# Questions and Answers on an Antibody Binder for a Putative Bacterial AMP-Binding Enzyme

Q: Which surface of the target does the binder cover?

A: The target is a putative AMP-binding enzyme from bacteria, and the chain shown may be only one domain of it. The binder is an antibody Fv, a heavy-chain and a light-chain variable domain. The covered surface is rich in positive charge: target Lys24, Lys112 and Lys121 all face acidic binder residues. Target Tyr116 offers an aromatic face to heavy-chain Leu33 and Tyr50. The target loop from Thr104 to Ser109 lies against the third light-chain loop, where Leu92 and Val94 pair with it backbone to backbone.

No laboratory measurement supports anything below; the structures and the binding outcomes are all computed predictions. Residues are numbered sequentially along each chain, not by an antibody scheme.

Target sequence: MQQRRGDLAVMHPDGYIEVRDRMKDIIITNGENVSSIEVEQCLYRHEAVLECAVIAVPHAKRGEVPKAFVTLKENAQVTEQELIQFCRHQIAAFKCPTTIEFTTLPKTSTGKIQKYLLREKEWIGFEKRIYGG

Starting parent sequence: VH: DVQLQESGPSLVKPSQTLSLTCSVTGDSGTSKLKSWIRKFPGNRLEYMGYVQSDGDAEYNPSLKSRISITRDTSKNQYYLDLNSVTTEDTATYYCANGPGYYWGQGTLVTVSA VL: DIVLTQSPATLSVTPGNSVSLSCRASQSVNDNLHWYQQKSHESPRLLIKYATTRDSGIPSRFRGRGRGTRFRLSINSVETEDFGMYFCQQTLMVPLTFGGGTKLEIK

Computed backbone of the complex, before any changes:
């Protein structure tokens, strides 16, 4: 009655999930990998943040850099600089967003944030995105 | 300078599957997203859905039970399958780069017995 | 779904005169509103992206304005090549939607 030990040895969880993260959610800034998910999780810790999305945007010297798009909670007030400093206290400086735009995020009717629409806007006029997005 | 070209049948019978191919040339990566859009008689445009380079697709909910948009990266081709068509699916079908940055020539598909 | 209402449905103009086309969204789309032109027997062509930015190669007589729910496309000194259909499109919410179009025709 030998069970299937290969199934229990299991695919590497971070390889399974990380491959998808690396293809869509990885930003390469100055040769370093930045997880957009990690940056989003950091921003969500701030009490003013209702929703956010982080994508790669073009940068002349670093190739691409993180940019955050944030919807604030009603009546909340925070500046771009304050949110960037908030992130700097929690994650490595090179991972932090270089810019933050306060806006309504594009979504499906079920509320799924559509990062591709943000990428299409930010990459207009550029030949090729490097990663993520 | 991206170029898109639709191909497939111009006549499909009701209840069949409409299958179209979009062939892309010259795309240097201005957008990794490819869309299908149709124009009905009477000049109404409908955004059908899109597929990203990794195969993820989003569909117009009105079509979700009948539509599939897929890709073949090695051929730089994108496909539309629309199941169970009726005469109401008669339209000119376009593929597009991004949400509409560049459009193919369009192909008229008539659904008729 | 976000409904885009274009007005007027048909606009007759003598070449040389200027016109303004309206697009109204059922809810705010910020600046995620784009304008397309489609001439007879041609595919749609992007004119204005993100409410105000002309696409490459679009003549300066085309100008977009607006934000939120109310948008306009102006064409100064209409030329004979400008006649055809004009559509607005929003890209904030899936499904992406188009307006019903304005037909620009010779008076």
């Amino acid at each position: 009655m030998q069970q299937r030990r290969g199934d229990l040895a299991v695919m590497h969880p971070d390889g399974y999930i990380e491959v998808r993260d690396r293809m869509k959610d990885i930003i390469i800034t100055n040769g370093e990998n930045v997880s957009s998910i990690e940056v989003e999780q950091c921003l969500y810790r701030h009490e003013a943040v209702l929703e956010c999305a982080v994508i790669a945007v073009p940068h002349a010297k670093r190739g691409e850099v993180p940019k955050a798009f944030v919807t604030l909670k009603e009546n909340a007030q925070v500046t771009e600089q304050e949110l960037i400093q908030f992130c700097r206290h929690q994650i490595a400086a090179f991972k932090c967003p270089t810019t933050i735009e306060f806006t309504t995020l594009p979504k499906t009717s079920t509320g799924k944030i559509q990062k591709y629409l943000l990428r299409e806007k930010e990459w207009i006029g550029f030949e090729k995105r490097i990663y993520g997005g | 300078d991206v170029q898109l070209q639709e191909s497939g049948p111009s006549l499909v019978k009701p209840s069949q599957t409409l299958s179209l191919t979009c062939s892309v040339t010259g795309d240097s990566g201005t957008s990794k997203l490819k869309s299908w859009i149709r124009k009905f008689p009477g000049n109404r445009l409908e955004y059908m859905g899109y597929v990203q380079s990794d195969g993820d697709a989003e569909y117009n909910p009105s079509l979700k039970s009948r539509i599939s948009i897929t890709r073949d990266t090695s051929k730089n081709q994108y496909y539309l399958d629309l199941n169970s068509v009726t005469t109401e699916d008669t339209a000119t079908y376009y593929c597009a780069n991004g949400p509409g940055y560049y459009w193919g020539q369009g192909t008229l598909v008539t659904v008729s017995a | 779904d976000i409904v885009l209402t274009q007005s007027p449905a048909t606009l007759s103009v003598t070449p040389g005169n200027s016109v303004s086309l309206s697009c109204r969204a059922s809810q705010s789309v910020n600046d995620n509103l784009h304008w397309y032109q489609q001439k007879s027997h041609e595919s749609p062509r992007l004119l204005i992206k993100y409410a105000t930015t002309r696409d490459s190669g679009i003549p300066s007589r085309f100008r977009g304005r607006g934000r939120g729910t109310r948008f306009r496309l102006s064409i100064n000194s209409v030329e004979t090549e400008d006649f055809g259909m004009y559509f607005c499109q929003q890209t904030l919410m899936v499904p992406l939607t188009f307006g019903g179009g304005t037909k620009l025709e010779i008076k």

## 1. Light-chain position 91

Q: Say we engineer light-chain threonine 91 to serine into the binder. Gain, loss, or no real change in binding? Thr91 sits in the third light-chain loop and only grazes target Pro106 and Leu117.

A: A gain is predicted, and the substitution joins the parent sequence. Ser91 keeps just a slight contact with Leu117, while the backbone of heavy-chain Lys32 picks up a hydrogen bond to target Glu120. Serine is slightly smaller than threonine, but the contacts are too similar to explain the gain with confidence.

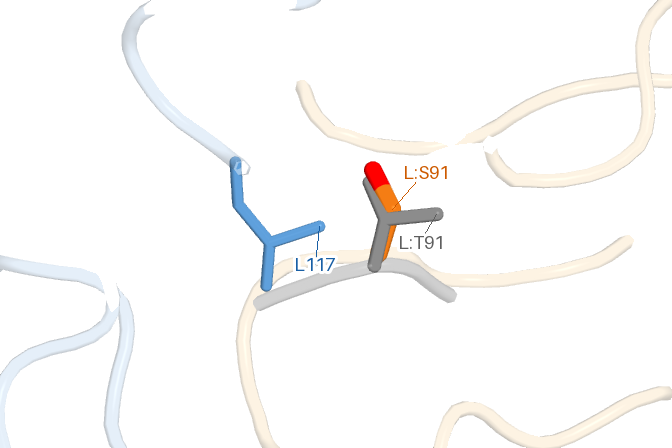
Light-chain threonine 91 to serine, with the old side chain in gray, the new one in orange and target Leu117 in blue. The close-ups each come from a single predicted structure, whose polar contacts are dashed; a bond that most other predictions lack is treated as absent in the text.

## 2. Heavy-chain 31 and 99, light-chain 53

Q: If heavy-chain serine 31 to arginine, heavy-chain proline 99 to isoleucine and light-chain threonine 53 to glutamine all go in, is the complex more or less stable? Ser31, in the first heavy-chain loop, hydrogen-bonds to target Glu120. Pro99, in the third, packs against the same glutamate. Thr53, in the second light-chain loop, has no steady contact.

A: More stable, by prediction, and all three enter the parent sequence. Arg31 now packs against target Tyr131, Ile99 lightly meets Leu117 and Glu120, and Gln53 brushes Ile124. There are costs: the Lys32 backbone bond to Glu120 goes, and heavy-chain Asp54 comes near target Asp21, a like charge. The longer arginine probably helps by reaching new surface, but the three substitutions are not separated here.

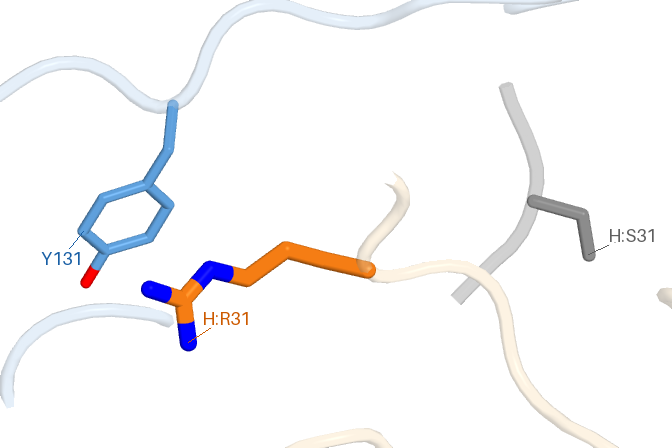
Heavy-chain serine 31 to arginine near target Tyr131, with the old binder laid onto the new pose.

## 3. Heavy-chain position 29

Q: Does heavy-chain glycine 29 to lysine strengthen how the binder grips the target? Gly29 lies in the first heavy-chain loop and makes no steady contact.

A: No, the grip is predicted to weaken, so the parent sequence stays as it is. Lys29 finds no steady partner either. The contacts do not say why the lysine costs binding, only that it brings no visible return.

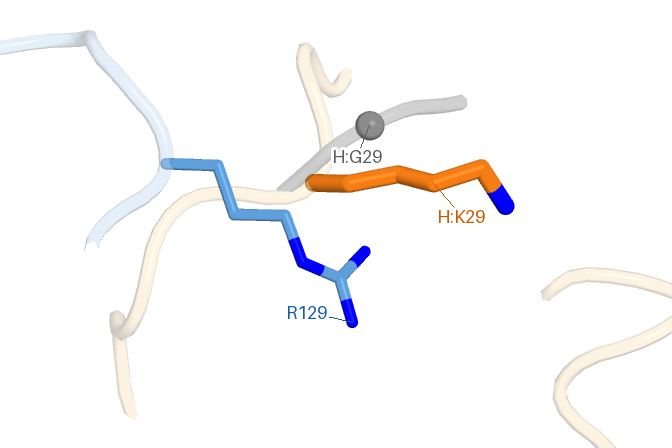
Heavy-chain glycine 29 to lysine, with target Arg129 drawn.

## 4. Heavy-chain 29 and 30, light-chain 92

Q: Is binding preserved, improved or reduced following heavy-chain glycine 29 to lysine, heavy-chain threonine 30 to arginine and light-chain leucine 92 to tryptophan? Gly29 and Thr30 both lack steady contacts. Leu92, in the third light-chain loop, packs on target Pro106 and shares backbone hydrogen bonding with Lys107.

A: Reduced, according to the model, and the parent sequence is unchanged. The binder shifts on the target. Lys29 only skims Phe126 and Glu127, and Arg30 reaches nothing steady. Trp92 spreads over Thr104, Leu105 and Pro106, but the backbone pairing with Lys107 is lost. That loss may offset the larger aromatic surface, though the trio cannot assign blame.

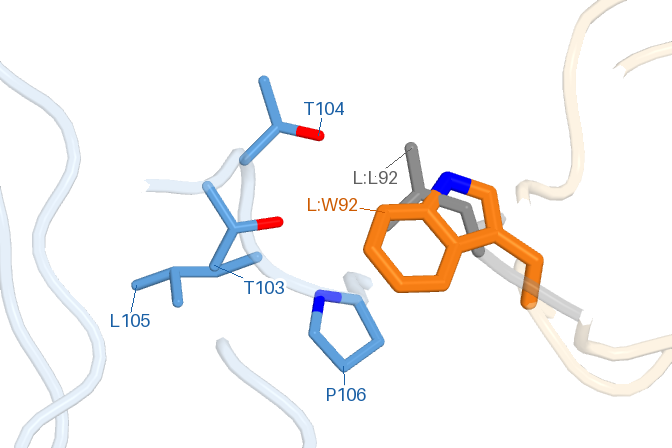
Light-chain leucine 92 to tryptophan, with target Thr103, Thr104, Leu105 and Pro106.

## 5. Heavy-chain 33 and 58, light-chain 50

Q: Could heavy-chain leucine 33 to tyrosine, heavy-chain glutamate 58 to aspartate and light-chain tyrosine 50 to phenylalanine together boost binding? Leu33 packs on target Tyr116 and Glu120. Glu58, in the second heavy-chain loop, forms a salt bridge with Lys112 and packs on Gln114. Tyr50, in the second light-chain loop, packs on Lys121 and Ile124 and hydrogen-bonds to the backbone of Lys121.

A: No, a large loss is predicted, and none is kept. The model cannot place this variant reliably, so its new contacts are unreadable. One plausible factor is that phenylalanine lacks the hydroxyl tyrosine uses for hydrogen bonding, but the three changes remain entangled.

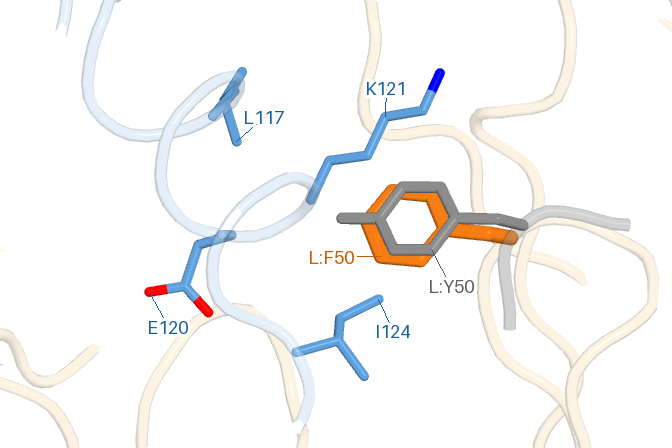
Light-chain tyrosine 50 to phenylalanine, with target Leu117, Glu120, Lys121 and Ile124.

## 6. Heavy-chain 32 and 52, light-chain 30

Q: Say heavy-chain lysine 32 to arginine, heavy-chain glutamine 52 to tyrosine and light-chain asparagine 30 to serine are built in. Gain, loss, or no real change? Lys32 lightly touches target Glu120, Phe126 and Glu127. Gln52 packs on Tyr116, and Asn30 skims Thr103 and Thr104.

A: A heavy loss is predicted, and the parent sequence stands. No trustworthy placement emerges, so there are no new contacts to interpret. The bulk of tyrosine at 52 may be hard to fit beside Tyr116, but that is only a possibility within a combined change.

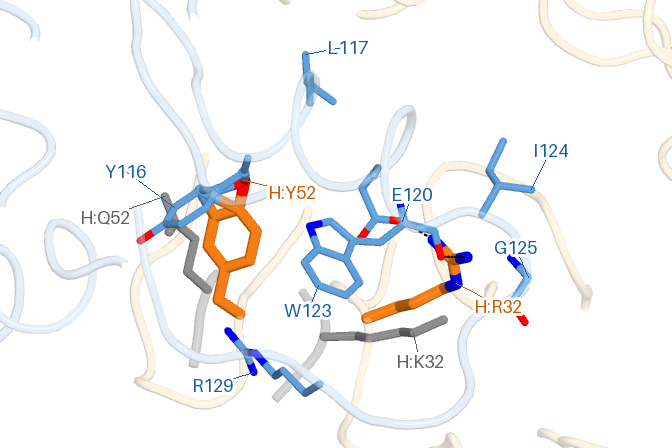
Heavy-chain lysine 32 to arginine and glutamine 52 to tyrosine, with target Tyr116, Leu117, Glu120, Trp123, Ile124, Gly125 and Arg129.

## 7. Light-chain 30, 32 and 91

Q: With light-chain asparagine 30 to tyrosine, asparagine 32 to glutamine and serine 91 to phenylalanine, is the complex more or less stable? Asn30 grazes target Thr103 and Thr104, Asn32 has no steady contact, and Ser91 lightly meets Pro106 and Leu117.

A: Far less stable, the model predicts, and the parent sequence carries on unaltered. The pose is too uncertain to read. All three side chains grow, two of them into large aromatics, so crowding is a reasonable suspicion, though no single substitution can be singled out.

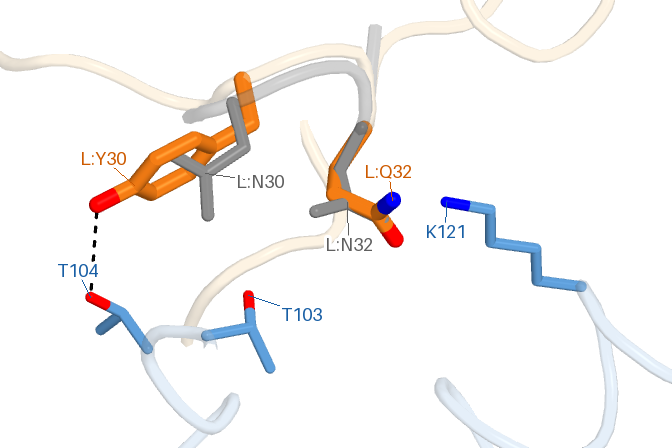
Light-chain asparagine 30 to tyrosine and asparagine 32 to glutamine, with target Thr103, Thr104 and Lys121.

## 8. Light-chain position 92

Q: Does light-chain leucine 92 to tryptophan, on its own, strengthen the grip? In the parent sequence Leu92 packs on target Pro106 and pairs through its backbone with Lys107.

A: No, binding is predicted to weaken, and leucine stays. Trp92 again covers Thr104, Leu105 and Pro106. Elsewhere, heavy-chain Asp56 gains a salt bridge with Arg22, light-chain Leu96 packs on Leu117, and Asp54 moves clear of Asp21. Despite these additions the backbone pairing with Lys107 is missing, which may be the price of the bulky ring.

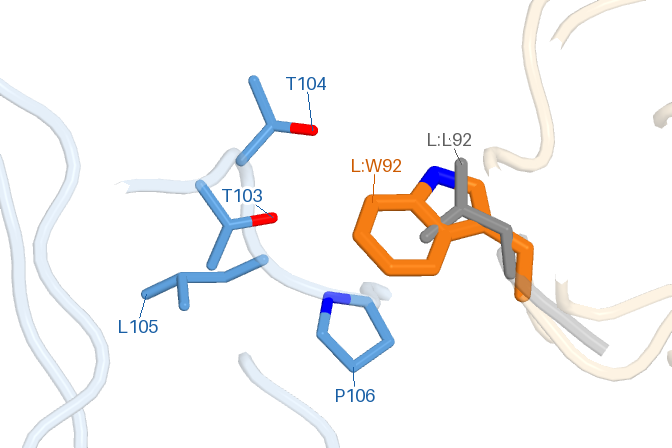
Light-chain leucine 92 to tryptophan as a single substitution, with target Thr103, Thr104, Leu105 and Pro106.

## 9. Heavy-chain 101, light-chain 50 and 92

Q: Is binding preserved, improved or reduced by heavy-chain tyrosine 101 to proline, light-chain tyrosine 50 to tryptophan and light-chain leucine 92 to tyrosine? Tyr101, in the third heavy-chain loop, hydrogen-bonds to the backbone of target Glu120. Tyr50 holds Lys121 and Ile124, and Leu92 holds Pro106 and Lys107.

A: Sharply reduced, by prediction, and nothing is carried forward. The complex has no dependable pose. Proline cannot supply the side-chain hydrogen bond of Tyr101, which may contribute, but all three contact residues change at once.

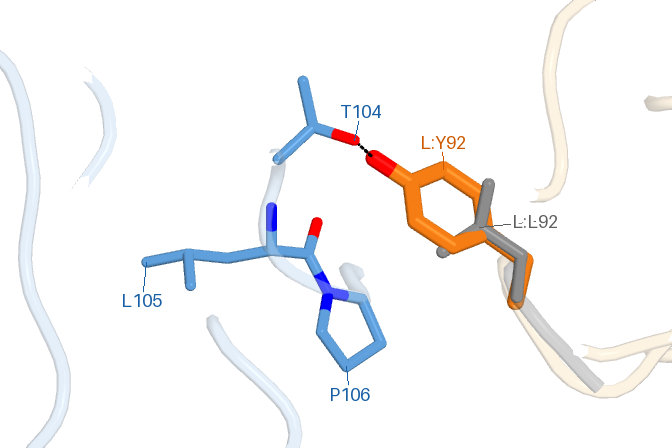
Light-chain leucine 92 to tyrosine, with target Thr104, Leu105 and Pro106.

## 10. Heavy-chain 33 and 58, light-chain 96

Q: Could heavy-chain leucine 33 to asparagine, heavy-chain glutamate 58 to threonine and light-chain leucine 96 to isoleucine improve binding? Leu33 packs on target Tyr116 and Glu120, Glu58 pairs with Lys112 and packs on Gln114, and Leu96 lightly touches Leu117.

A: No, binding is expected to fall a long way, and the parent sequence is retained. The model offers no firm arrangement. Threonine has no charge to offer Lys112, and asparagine is more polar than leucine beside Tyr116; either could hurt, but the test does not separate them.

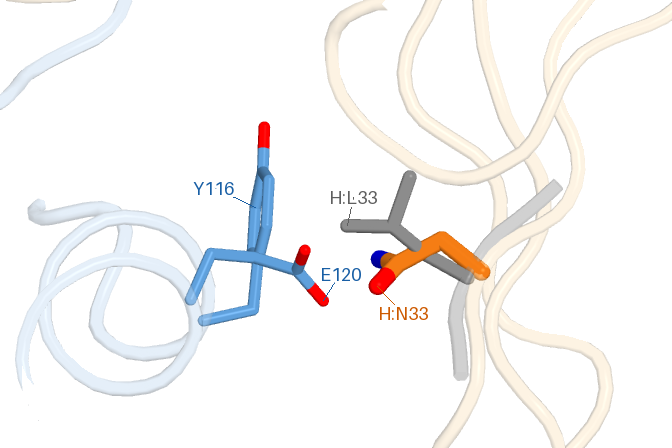
Heavy-chain leucine 33 to asparagine near target Tyr116 and Glu120, with the variant laid onto the earlier design's pose.

## 11. Heavy-chain 30 and 52, light-chain 92

Q: Say we combine heavy-chain threonine 30 to arginine, heavy-chain glutamine 52 to aspartate and light-chain leucine 92 to tryptophan. Gain, loss, or no real change? Thr30 has no steady contact, Gln52 packs on target Tyr116, and Leu92 engages Pro106 and Lys107.

A: A gain is predicted, and all three join the parent sequence. Arg30 forms a salt bridge with Glu64, hydrogen-bonds to the backbone of Ile26 and packs on Ile28. Asp52 forms a salt bridge with Lys24. Asp54 leaves Asp21 and settles against Arg22 and Met23. Trp92 makes the same contacts as in steps 4 and 8, where it sits in weaker variants, so its value seems to depend on its companions. Matching opposite charges is the likely theme, but the shares of Arg30 and Asp52 are unresolved.

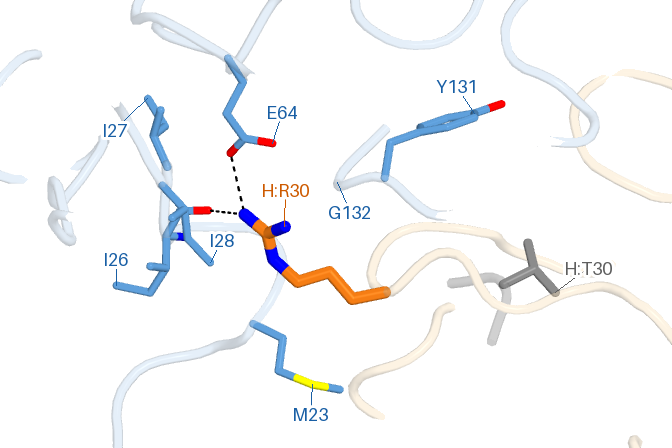
Heavy-chain threonine 30 to arginine, with target Met23, Ile26, Ile27, Ile28, Glu64, Tyr131 and Gly132 and the old binder laid onto the new pose.

## 12. Heavy-chain 29 and 100, light-chain 29

Q: If heavy-chain glycine 29 to lysine, heavy-chain glycine 100 to alanine and light-chain valine 29 to isoleucine go into this new parent sequence, is the complex more or less stable? None of the three old residues has a steady target contact.

A: Less stable, by prediction, so the parent sequence holds. Lys29 does find partners this time, packing on Phe126 and Glu127 and hydrogen-bonding to the backbone of Phe126. Ala100 and Ile29 touch nothing steadily. The contacts improve while the predicted binding falls, so they do not explain the result.

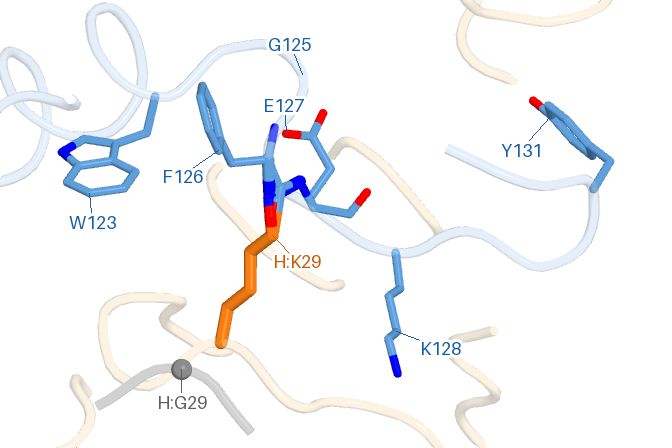
Heavy-chain glycine 29 to lysine, with target Trp123, Gly125, Phe126, Glu127, Lys128 and Tyr131.

## 13. Heavy-chain position 29 again

Q: Does heavy-chain glycine 29 to lysine strengthen the grip when made alone in the current parent sequence? Gly29 still makes no steady contact.

A: No, it is predicted to weaken the grip, and glycine remains. Lys29 has no steady contact here. This matches step 3, made in an earlier parent sequence, though the contacts still offer no clear cause.

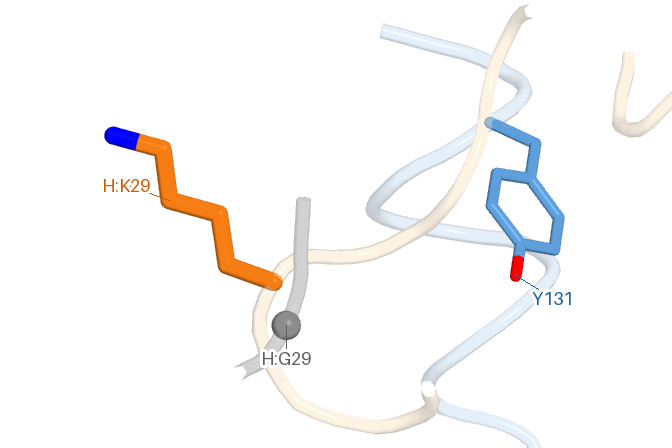
Heavy-chain glycine 29 to lysine as a single substitution, with target Tyr131.

## 14. Heavy-chain position 30

Q: Is binding preserved, improved or reduced following heavy-chain arginine 30 to lysine? Arg30 bridges to target Glu64, hydrogen-bonds to the backbone of Ile26 and packs on Ile28.

A: Reduced, the model predicts, and arginine stays. Lys30 loses all of those contacts, although Arg31 now packs on Tyr131 and Asp54 on Lys24. Both side chains are positive, so charge alone does not seem enough; arginine's larger head group probably suits this spot better.

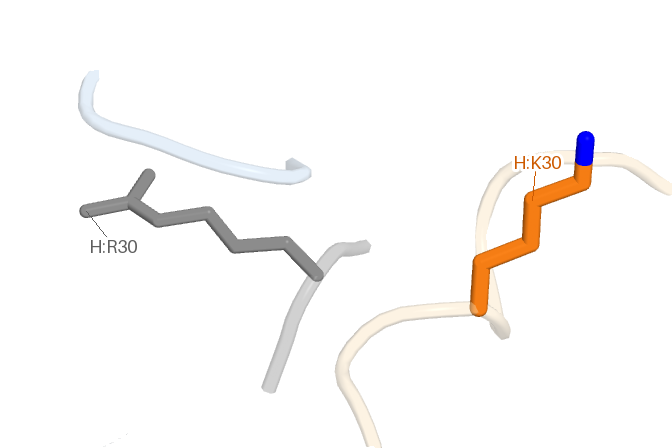
Heavy-chain arginine 30 to lysine, with the old binder laid onto the new pose and no target residue close enough to be drawn.

## 15. Heavy-chain 101 and 102, light-chain 31

Q: Could heavy-chain tyrosine 101 to aspartate, heavy-chain tyrosine 102 to lysine and light-chain aspartate 31 to valine boost binding? Tyr101 has no steady contact in this parent sequence, Tyr102 lightly touches target Glu127, and Asp31, in the first light-chain loop, forms a salt bridge with Lys121.

A: No, binding is predicted to drop severely, and the parent sequence is kept. No reliable pose is found. Valine carries no charge to pair with Lys121, a likely weakness, but the two heavy-chain changes may matter as well.

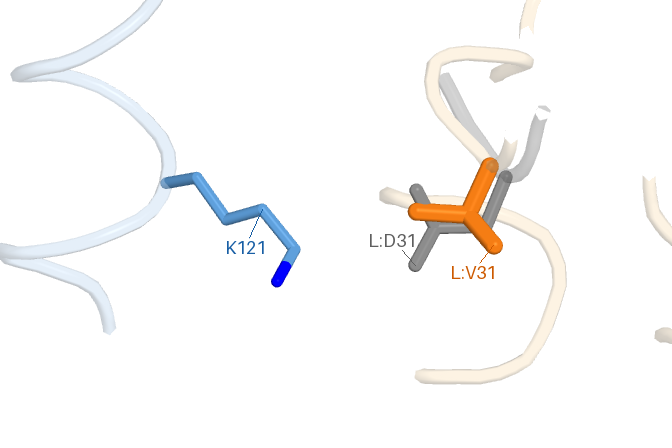
Light-chain aspartate 31 to valine, with target Lys121.

## 16. Heavy-chain position 32

Q: Say heavy-chain lysine 32 to arginine goes in alone. Gain, loss, or no real change? Lys32 hydrogen-bonds to target Tyr131 and to the backbone of Glu127, and packs on Tyr131.

A: A loss is predicted, and lysine stays. Arg32 turns to a salt bridge with Glu120, while Ile99 packs on that residue and Tyr101 hydrogen-bonds to its backbone. These gains apparently do not repay the lost hold on Glu127 and Tyr131.

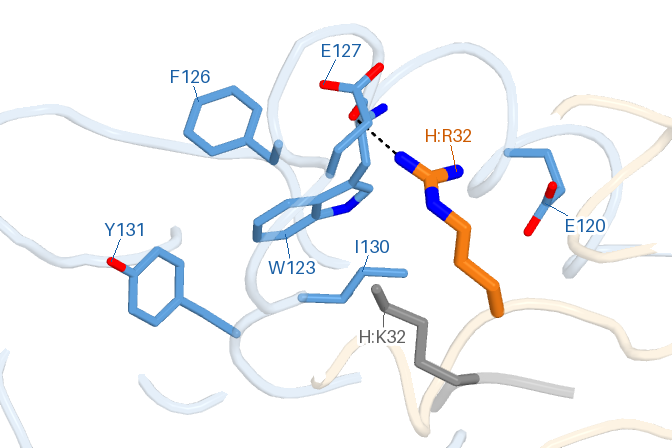
Heavy-chain lysine 32 to arginine, with target Glu120, Trp123, Phe126, Glu127, Ile130 and Tyr131.

## The best design

Q: Which sequence comes out on top?

A: The one formed at step 11. It is predicted to bind far better than the starting design, and its modelled interface is confident. It carries heavy-chain Arg30, Arg31, Asp52 and Ile99, and light-chain Gln53, Ser91 and Trp92.

Final sequence: VH: DVQLQESGPSLVKPSQTLSLTCSVTGDSGRRKLKSWIRKFPGNRLEYMGYVDSDGDAEYNPSLKSRISITRDTSKNQYYLDLNSVTTEDTATYYCANGIGYYWGQGTLVTVSA VL: DIVLTQSPATLSVTPGNSVSLSCRASQSVNDNLHWYQQKSHESPRLLIKYATQRDSGIPSRFRGRGRGTRFRLSINSVETEDFGMYFCQQSWMVPLTFGGGTKLEIK

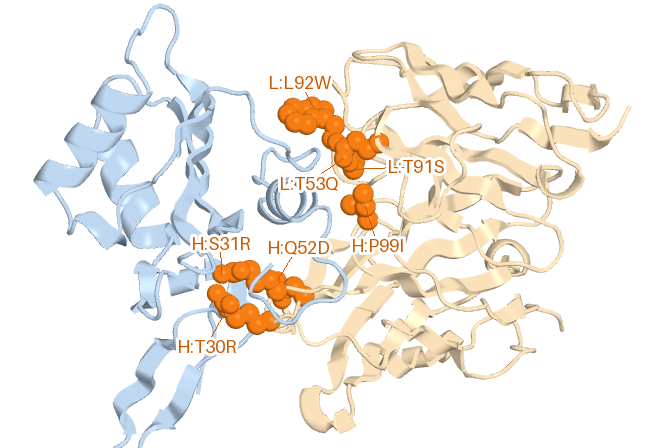
The whole final complex, with the target in pale blue, the binder in pale orange and the side chains that differ from the start as orange spheres.

## What this target wants from a binder

Q: What do the predictions favor?

A: They favor acids facing the target's basic patch. Heavy-chain Asp52, Asp54 and Asp56 meet Lys24, with Arg22 nearby; Glu58 meets Lys112, and light-chain Asp31 meets Lys121. Replacements at 58 and 31 appear only in combinations that fail badly, so their individual weight is uncertain.

In the first heavy-chain loop, they favor arginine at 30, reaching Glu64, and lysine at 32, holding Glu127 and Tyr131. The two are not interchangeable: each swap, made alone, is predicted to cost binding. Arg31 also reaches Glu64, but it arrives with other changes. Position 29 is best left as glycine.

Around Tyr116 and Ile124, heavy-chain Leu33 and Tyr50 and light-chain Tyr50 supply nonpolar and aromatic surface. Changes to Leu33 or light-chain Tyr50 occur only in strongly weakened combinations, so caution is sensible, not certainty.

In the third light-chain loop, small serine at 91 is favored over threonine. Tryptophan at 92 is conditional: it loses alone, yet belongs to the best design alongside Arg30 and Asp52. The things to avoid are positive charge at heavy-chain 29, uncharged replacements for paired acids, and judging a substitution by its contact gains alone.